Binding a C-type lectin domain: a minibinder followed through its variants

The most distinctive residue of this site was a phenylalanine on a short strand near the start of the target chain, its aromatic ring exposed to the binder. The target was a C-type lectin domain-containing protein from Bovidae, and the sequence shown may be one domain of it. The binder was a minibinder of 82 residues, built from helices and strands.

Target sequence: MVRGSQKFGITAPSPRLMNIPQGHLPPPNPSLRFTPSLSLISSSPGENSQKELPSPRISCPSGSMAYRSNCYALYTTPKTWMDADIACQKRHSGHLVSVLSGAEESFVASLIKNNLNTQSDIWIGLHDPTEGSEPNAGGWEWSSNDVLNYVAWETDPAAISSPGYCGSLSRSSGYLKWRDHNCYLNLPYVCKFTD

Starting binder sequence: DEELELLLEKYKKELVRRVKALFIKLAKFGFSAKGIVNDDFVFVYISNEEGKEINFALPVDGSESDEEIQALFNEAYDKLTQ

Folding the sequences together gives this model.
Amino acid sequence: MVRGSQKFGITAPSPRLMNIPQGHLPPPNPSLRFTPSLSLISSSPGENSQKELPSPRISCPSGSMAYRSNCYALYTTPKTWMDADIACQKRHSGHLVSVLSGAEESFVASLIKNNLNTQSDIWIGLHDPTEGSEPNAGGWEWSSNDVLNYVAWETDPAAISSPGYCGSLSRSSGYLKWRDHNCYLNLPYVCKFTD
Amino acid sequence: DEELELLLEKYKKELVRRVKALFIKLAKFGFSAKGIVNDDFVFVYISNEEGKEINFALPVDGSESDEEIQALFNEAYDKLTQ
Repeated sequence: MVRGSQKFGITAPSPRLMNIPQGHLPPPNPSLRFTPSLSLISSSPGENSQKELPSPRISCPSGSMAYRSNCYALYTTPKTWMDADIACQKRHSGHLVSVLSGAEESFVASLIKNNLNTQSDIWIGLHDPTEGSEPNAGGWEWSSNDVLNYVAWETDPAAISSPGYCGSLSRSSGYLKWRDHNCYLNLPYVCKFTD
Repeated sequence: DEELELLLEKYKKELVRRVKALFIKLAKFGFSAKGIVNDDFVFVYISNEEGKEINFALPVDGSESDEEIQALFNEAYDKLTQ
């Protein structure tokens, strides 16, 4: 659940603002690797594994957010659904965000809430290119071609007599539920890509 | 249920404490850092004096070990110094 957040941080002091001669600052350290204090009390196998971590990398461009193996970027200049997806495709494997799990839903909702104070819904990669010709709203798909097996509709499009054919995150749901919209509406959007 | 929630809240508090300690270390090298935490994530934003940014999200569900978190911060430091 993405309700309420707490902020913390530190602004690096400028050497001039600290009233410290430049030569008294420690030199930059090329790595933050260190032995935890507890390892002096007990052995630390964790040090040996740091060089062998198979981990995903922080390879995302400035201004985007790395989460698991993907990069995510929120864009505040509103676009139609199609124009937004085209804009996202400028990045490698880029599309409007696909939301494939509750954890990813919560992450995207947090990203929006942390970085944008808006009154609007937000485009995601959901659309129905069949424009309702498939029974039971069966034409809905992700523009990324990810499998649509996780669903979070606020109102199931199959129950709507005149649905829009593009999908958004509902602001009134805290961006945790999906809502159909007219595809030509201009909304802010979230891209998902790799580097 | 209730036992899992207590464990996750304890993990979240410990993760925030560790991230704050890493921020203090980053500040000594001239990097500014900000965290935003909720029930599910710690969002980390790190920048250098040139305006280069390295941003990532850490889930608070225990899926990331201390070593994995340290490796992320080491990678961010390395990229910000390049």

That phenylalanine was the target's Phe8. In the starting model, Val16, Val19, Lys20 and Phe23 on the binder's first helix all lay against it, while the binder's first strand paired backbone to backbone with the target strand from Gln6 to Ile10. A second patch, formed by the target's Met65, Tyr67, Phe107 and Leu111, received the binder's Phe41 and Phe43. A third, more polar region ran through the target loop from Arg57 to Ser64, facing the binder's third strand and second helix. No experiment stood behind any of this: the structures were computed, and each effect was judged by how favorably a structure prediction model rated the interface.

The first variant carried E53G, on the binder's third strand. Glu53 met the target through its backbone, which hydrogen-bonded to Ser62; its side chain had no listed contact. The predicted grip of the E53G variant on the target neither tightened nor loosened, so the baseline stayed as it was. Gly53 kept the same backbone hydrogen bond to Ser62. Since glycine removes only a side chain, the likely reading is that the glutamate side chain had been contributing little.

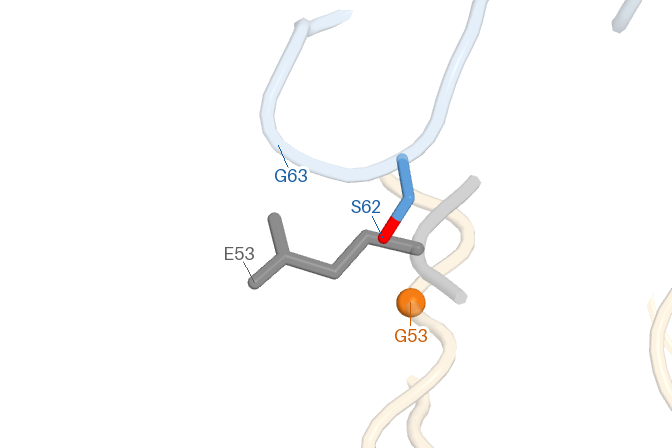
Close-up of E53G near the target's Ser62 and Gly63, with the old side chain in gray, the new one in orange and the target's residues in blue. In every panel, a dashed line is a polar contact in that particular model; only those that persist from model to model count as bonds in the text.

The next variant, F23L/F29R, changed two phenylalanines of the first helix. Phe23 lay against the target's Phe8, Gly9 and Ile10, and Phe29 against Pro27, Pro28 and Asn29. If F23L/F29R were tested, it would be expected to come out level with the baseline, which was kept. The binder settled differently in the model, with Leu23 only grazing the target's Met18 and Ile20, and Arg29 only grazing Leu32 and Thr35. So many contacts changed that the list does not explain why the prediction held level.

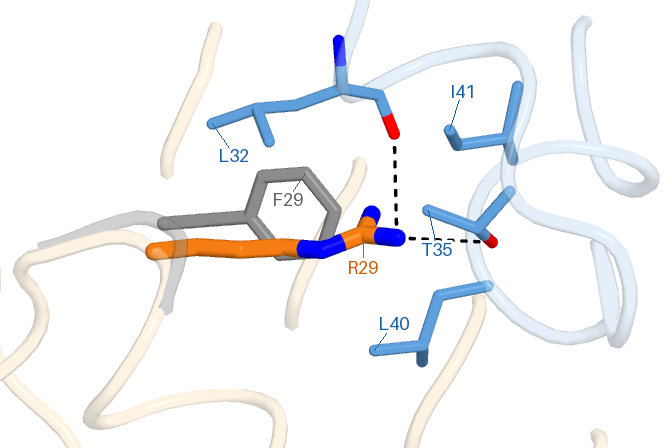
Close-up of F29R with the old binder laid onto the new pose, near the target's Leu32, Thr35, Leu40 and Ile41.

G35P came next, on the first strand, where the backbone of Gly35 paired with that of the target's Phe8. Bearing the G35P substitution, the binder was predicted to bind the target less strongly, and the baseline stood. Pro35 made no lasting contact, the pose moved, and Val16, Val19 and Lys20 all lost Phe8. Proline has no backbone N-H to offer for strand pairing, which probably explains the loss.

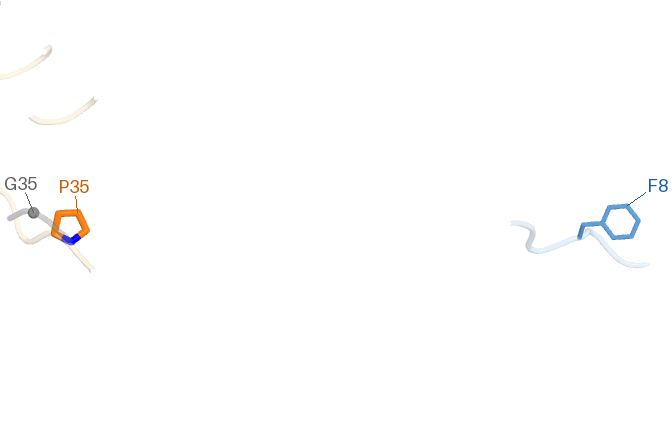
Close-up of G35P beside the target's Phe8.

The variant A33G/F41Y touched two strands. Ala33 paired through its backbone with the target's Ile10, and Phe41 lay against Tyr67, Ser106 and Phe107. The predicted grip of the A33G/F41Y variant loosened by a large margin, and the baseline was kept. Yet Gly33 still paired with Ile10, and Tyr41 kept its neighbors while adding hydrogen bonds to Tyr67 and to the backbone of Ala103. These contacts do not explain the drop, and the two edits cannot be separated here.

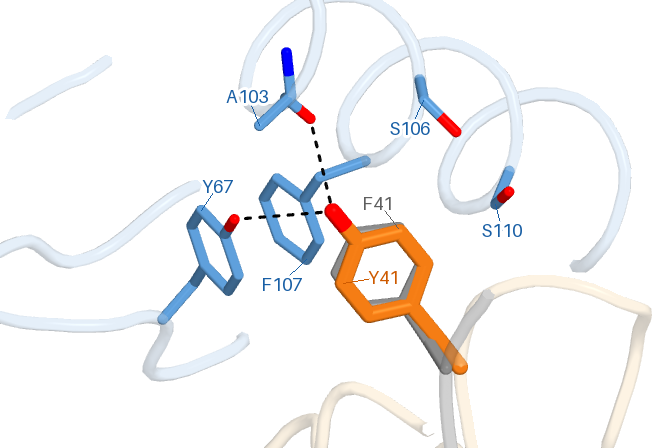
Close-up of F41Y with the target's Tyr67, Ala103, Ser106, Phe107 and Ser110.

P59E/N74D placed two acids on the binder. Pro59, on the third strand, had no steady contact, while Asn74, on the second helix, hydrogen-bonded to the backbone of the target's Leu32 and Arg33 and packed against both. If P59E/N74D were tested, it would be expected to come out ahead of the baseline, and the variant became the new baseline. Glu59 formed a salt bridge with the target's Arg68 and a hydrogen bond with Tyr67, whereas Asp74 came only marginally close to Arg33. Negative charge facing basic residues is a plausible reason, though the credit cannot be divided between the two edits.

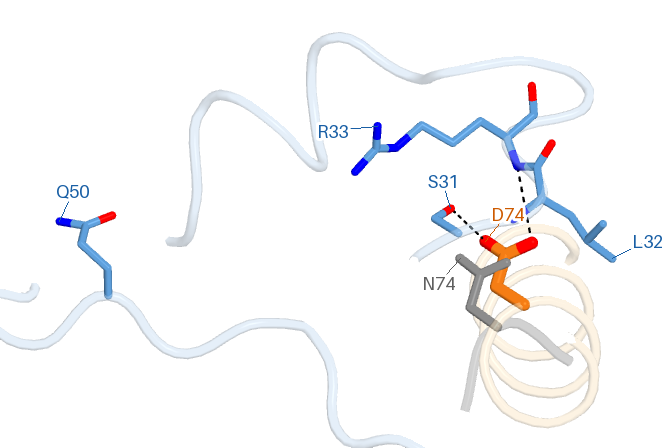
Close-up of N74D near the target's Ser31, Leu32, Arg33 and Gln50.

Both edits were therefore present when G35K/N55G was modelled. Gly35 still paired with the target's Phe8, and Asn55, on the third strand, paired with Ala66 and packed against Met65. Bearing the G35K/N55G substitutions, the binder was predicted to bind the target far less strongly, and the baseline stayed. Lys35 found no steady contact, the pose moved, and the first helix again lost Phe8. Gly55 kept its pairing with Ala66 but not its packing on Met65. A long charged side chain may fit poorly at position 35, but N55G could have contributed.

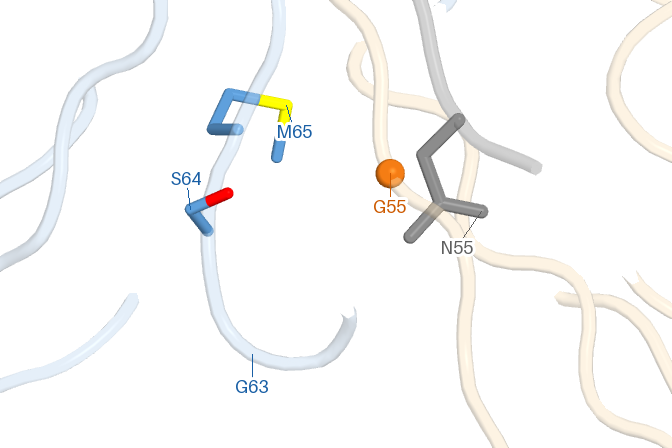
Close-up of N55G near the target's Gly63, Ser64 and Met65.

F29R then appeared alone. In the current baseline, Phe29 rested on the target's Pro26 and Pro27. The predicted grip of the F29R variant neither tightened nor loosened, and the baseline was unchanged. Arg29 lay against Leu32 instead. Arginine has a long aliphatic stretch, which may have covered the leucine well enough to make up for the lost ring.

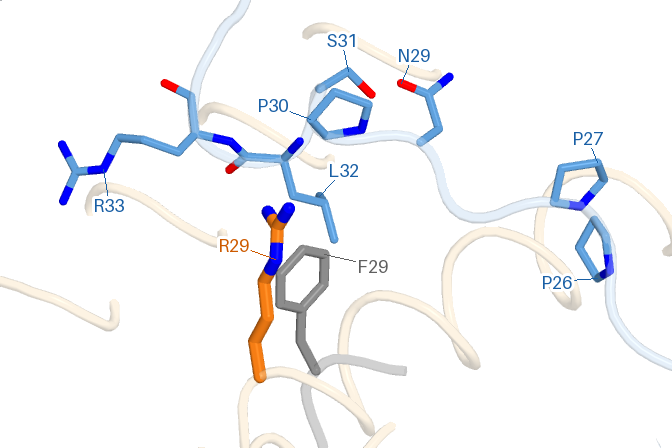
Close-up of F29R near the target's Pro26, Pro27, Asn29, Pro30, Ser31, Leu32 and Arg33.

I54R altered the third strand, where Ile54 packed on the target's Ile58. If I54R were tested, it would be expected to come out ahead of the baseline, and it was carried forward on top of P59E and N74D. Arg54 formed a salt bridge with the target's Asp195, hydrogen-bonded to the side chain and backbone of Ser59, and packed along Ser59, Cys60 and Pro61. As a single edit, it can take the credit; the likely reason is a positive charge meeting an acid among polar neighbors.

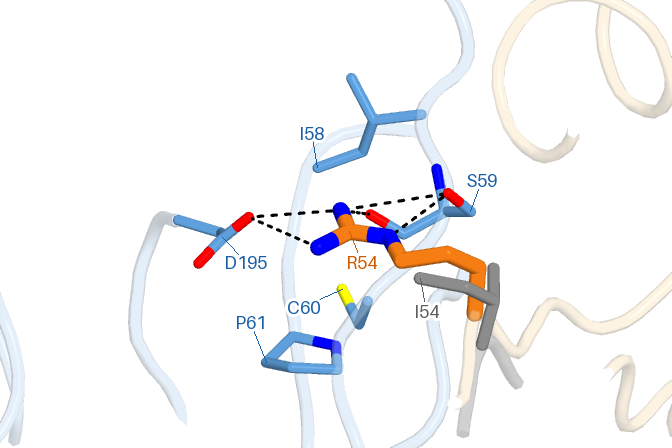
Close-up of I54R with the target's Ile58, Ser59, Cys60, Pro61 and Asp195.

F43T followed, on the second strand. Phe43 reached five target residues: Met65, Phe107, Ser110, Leu111 and Asn114. Bearing the F43T substitution, the binder was predicted to bind the target far less strongly, and the baseline was kept. Thr43 touched only Met65. Asn55 gained hydrogen bonds nearby, but they evidently did not compensate. Threonine is probably too small to fill this hydrophobic patch.

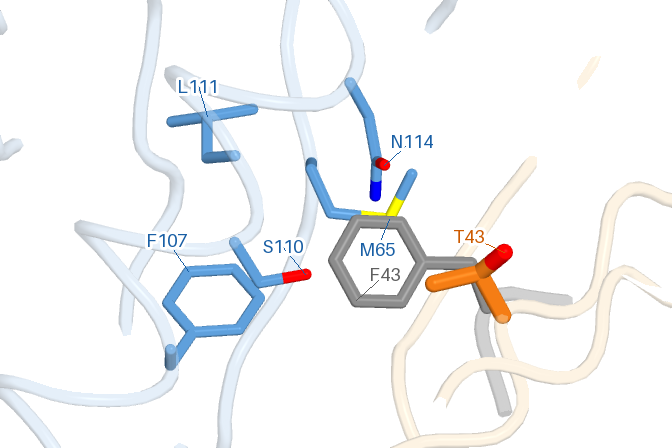
Close-up of F43T with the target's Met65, Phe107, Ser110, Leu111 and Asn114.

F23Y/R54K paired two conservative-looking edits. Phe23 lay on the target's Phe8, Gly9 and Ile10, and Arg54 held Asp195 and the loop from Ser59 to Pro61. The predicted grip of the F23Y/R54K variant loosened by a large margin, leaving the baseline in place. The pose moved; Tyr23 kept only Phe8, and Lys54 still hydrogen-bonded to Ser59 and the backbone of Cys60 but lost the salt bridge with Asp195. That lost charge pairing may have mattered, though Tyr23 could be equally responsible.

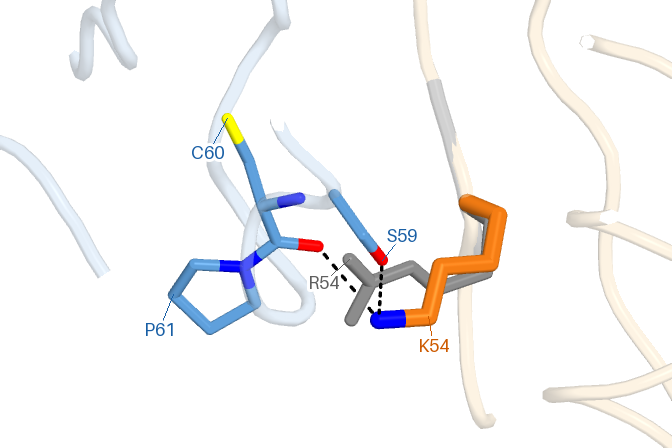
Close-up of R54K with the old binder laid onto the new pose, near the target's Ser59, Cys60 and Pro61.

E53Y/R54V changed neighbors on the third strand. Glu53 hydrogen-bonded through its backbone to the target's Ser62 and packed on it, and Arg54 made the contacts just described. If E53Y/R54V were tested, it would be expected to come out behind the baseline, which stayed. Tyr53 kept the backbone hydrogen bond, while Val54 packed on Ile58 alone. Valine cannot form a salt bridge with Asp195, a probable part of the cost, with the share due to E53Y unknown.

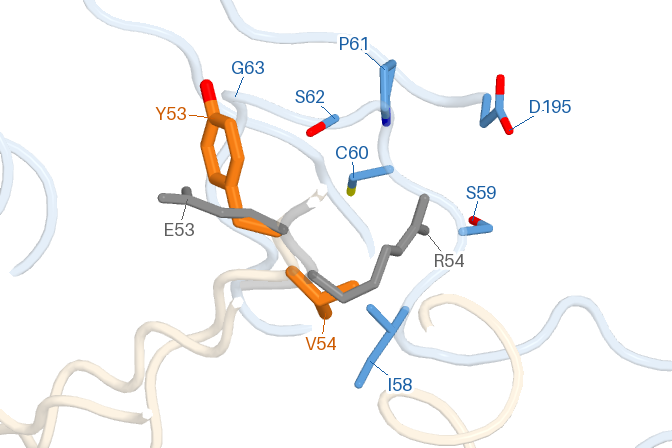
Close-up of R54V and E53Y near the target's Ile58, Ser59, Cys60, Pro61, Ser62, Gly63 and Asp195.

F23H returned to the first helix, where Phe23 touched the target's Phe8, Gly9 and Ile10. Bearing the F23H substitution, the binder was predicted to bind the target less strongly, and the baseline stood. His23 had no steady contact, the pose moved, and Val16, Val19 and Lys20 left Phe8. Histidine is more polar than phenylalanine, which probably suits this hydrophobic spot poorly.

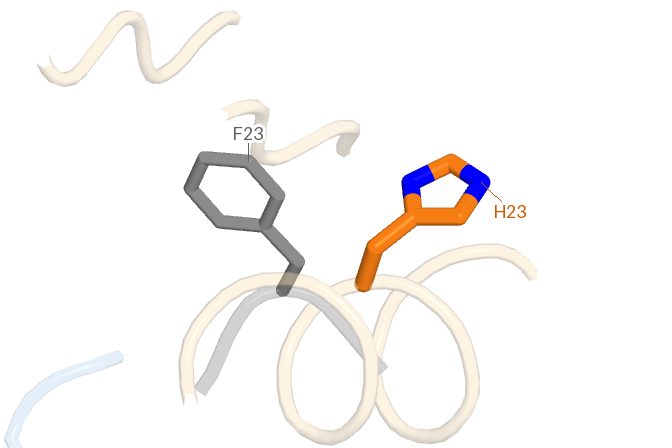
Close-up of F23H with the old binder laid onto the new pose, where no target residue lies close enough to be drawn.

With F29H, position 29 changed again; its phenylalanine now packed on the target's Leu32. The predicted grip of the F29H variant neither tightened nor loosened, and the baseline was kept. His29 made only a marginal approach to Pro26. As with arginine, the identity of this side chain seemed to matter little.

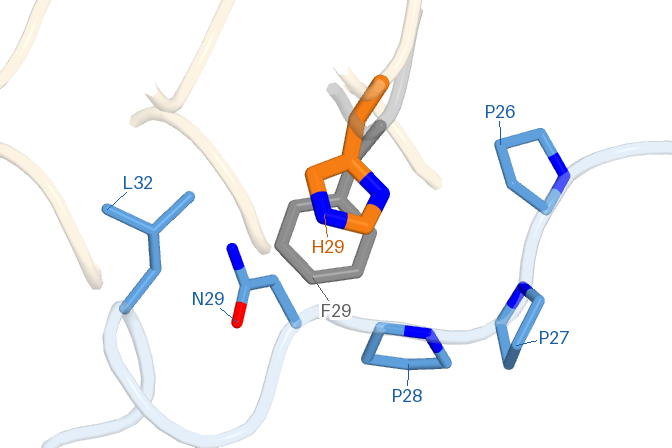
Close-up of F29H near the target's Pro26, Pro27, Pro28, Asn29 and Leu32.

F31I altered a loop residue that merely grazed the target's Ala12. If F31I were tested, it would be expected to come out level with the baseline, which did not change. Ile31 grazed Ala12 in the same way. A hydrophobic residue had replaced another at a spot with little contact to lose.

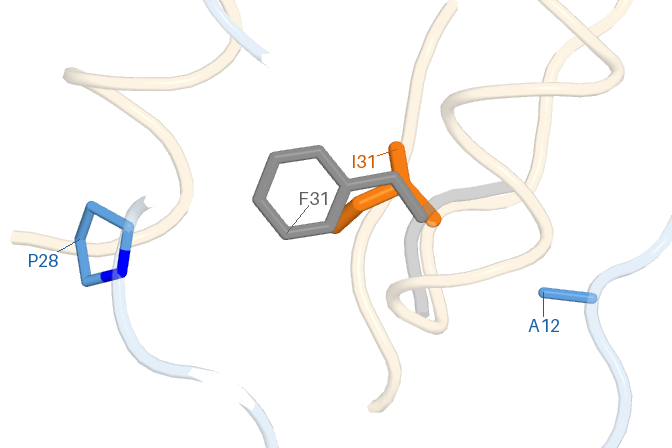
Close-up of F31I near the target's Ala12 and Pro28.

F41A/E64D shortened two side chains. Phe41 packed on the target's Tyr67, Ser106, Phe107 and Ser110, and Glu64, in a loop, formed a salt bridge with Arg57. Bearing the F41A/E64D substitutions, the binder was predicted to bind the target far less strongly, and the baseline remained. The model did not place this variant reliably, so its new contacts cannot be read. Loss of the large aromatic ring is a reasonable suspect, but E64D was not tested apart from it.

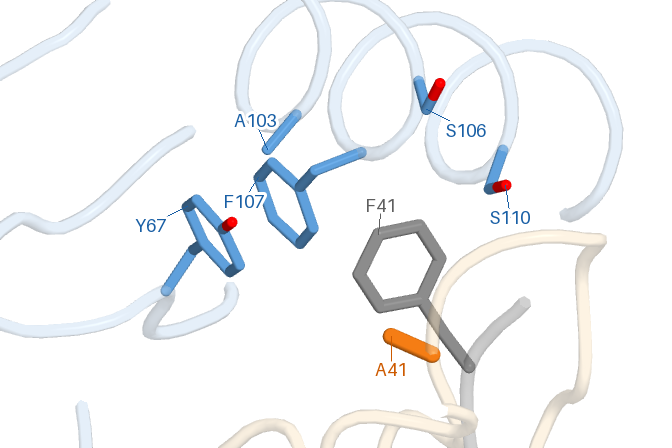
Close-up of F41A laid onto the earlier design's pose, with the target's Tyr67, Ala103, Ser106, Phe107 and Ser110.

F43M/T81V came last. Phe43 touched the target's Met65, Phe107, Ser110, Leu111 and Asn114, and Thr81, on the second helix, packed on Pro28. The predicted grip of the F43M/T81V variant neither tightened nor loosened, so the baseline was final. Met43 kept every one of those contacts except Asn114, and Val81 only grazed Pro28. Methionine is long and hydrophobic, so it probably filled the patch where threonine could not.

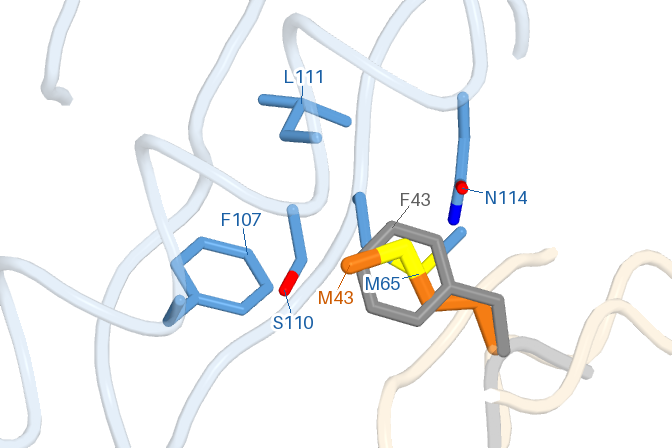
Close-up of F43M with the target's Met65, Phe107, Ser110, Leu111 and Asn114.

The overall best was thus the starting design with P59E, N74D and I54R, predicted to bind far more strongly than the start.

Final binder sequence: DEELELLLEKYKKELVRRVKALFIKLAKFGFSAKGIVNDDFVFVYISNEEGKERNFALEVDGSESDEEIQALFDEAYDKLTQ

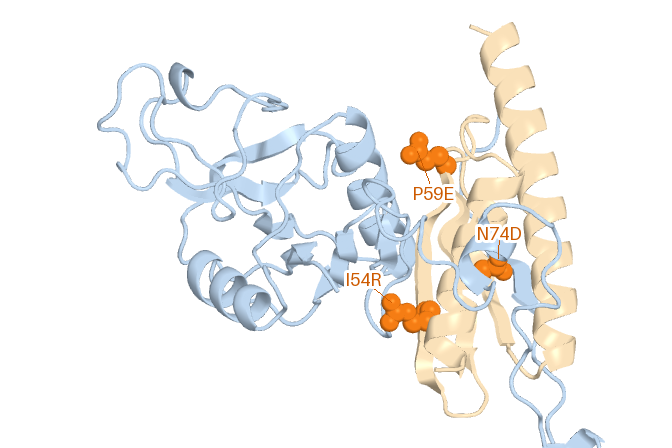
The whole final complex, with the target in pale blue, the binder in pale orange and the side chains that differ from the start as orange spheres.

What did this target want from a binder? The predictions favored a hydrophobic residue at position 23, over the target's Phe8: histidine did worse, tyrosine fell in company with R54K, and leucine held level, but only alongside F29R and in a shifted pose. They favored keeping Gly35, whose backbone paired with Phe8; proline was costly alone, and lysine fell together with N55G. At position 43 they favored a large hydrophobic side chain, phenylalanine or probably methionine, over small threonine. Phe41 looked worth keeping, although both of its replacements were tested with a partner. At position 54 they favored arginine, facing Asp195 and the Ser59 loop, over isoleucine, with lysine and valine doubtful because each came with another edit. Acids at 59 and 74, near Arg68 and Arg33, were favored as a pair. Positions 29 and 31 tolerated change, leaving room for other needs. The things to avoid were proline in the pairing strand, a small residue in the patch around Phe107, and probably the loss of positive charge opposite Asp195.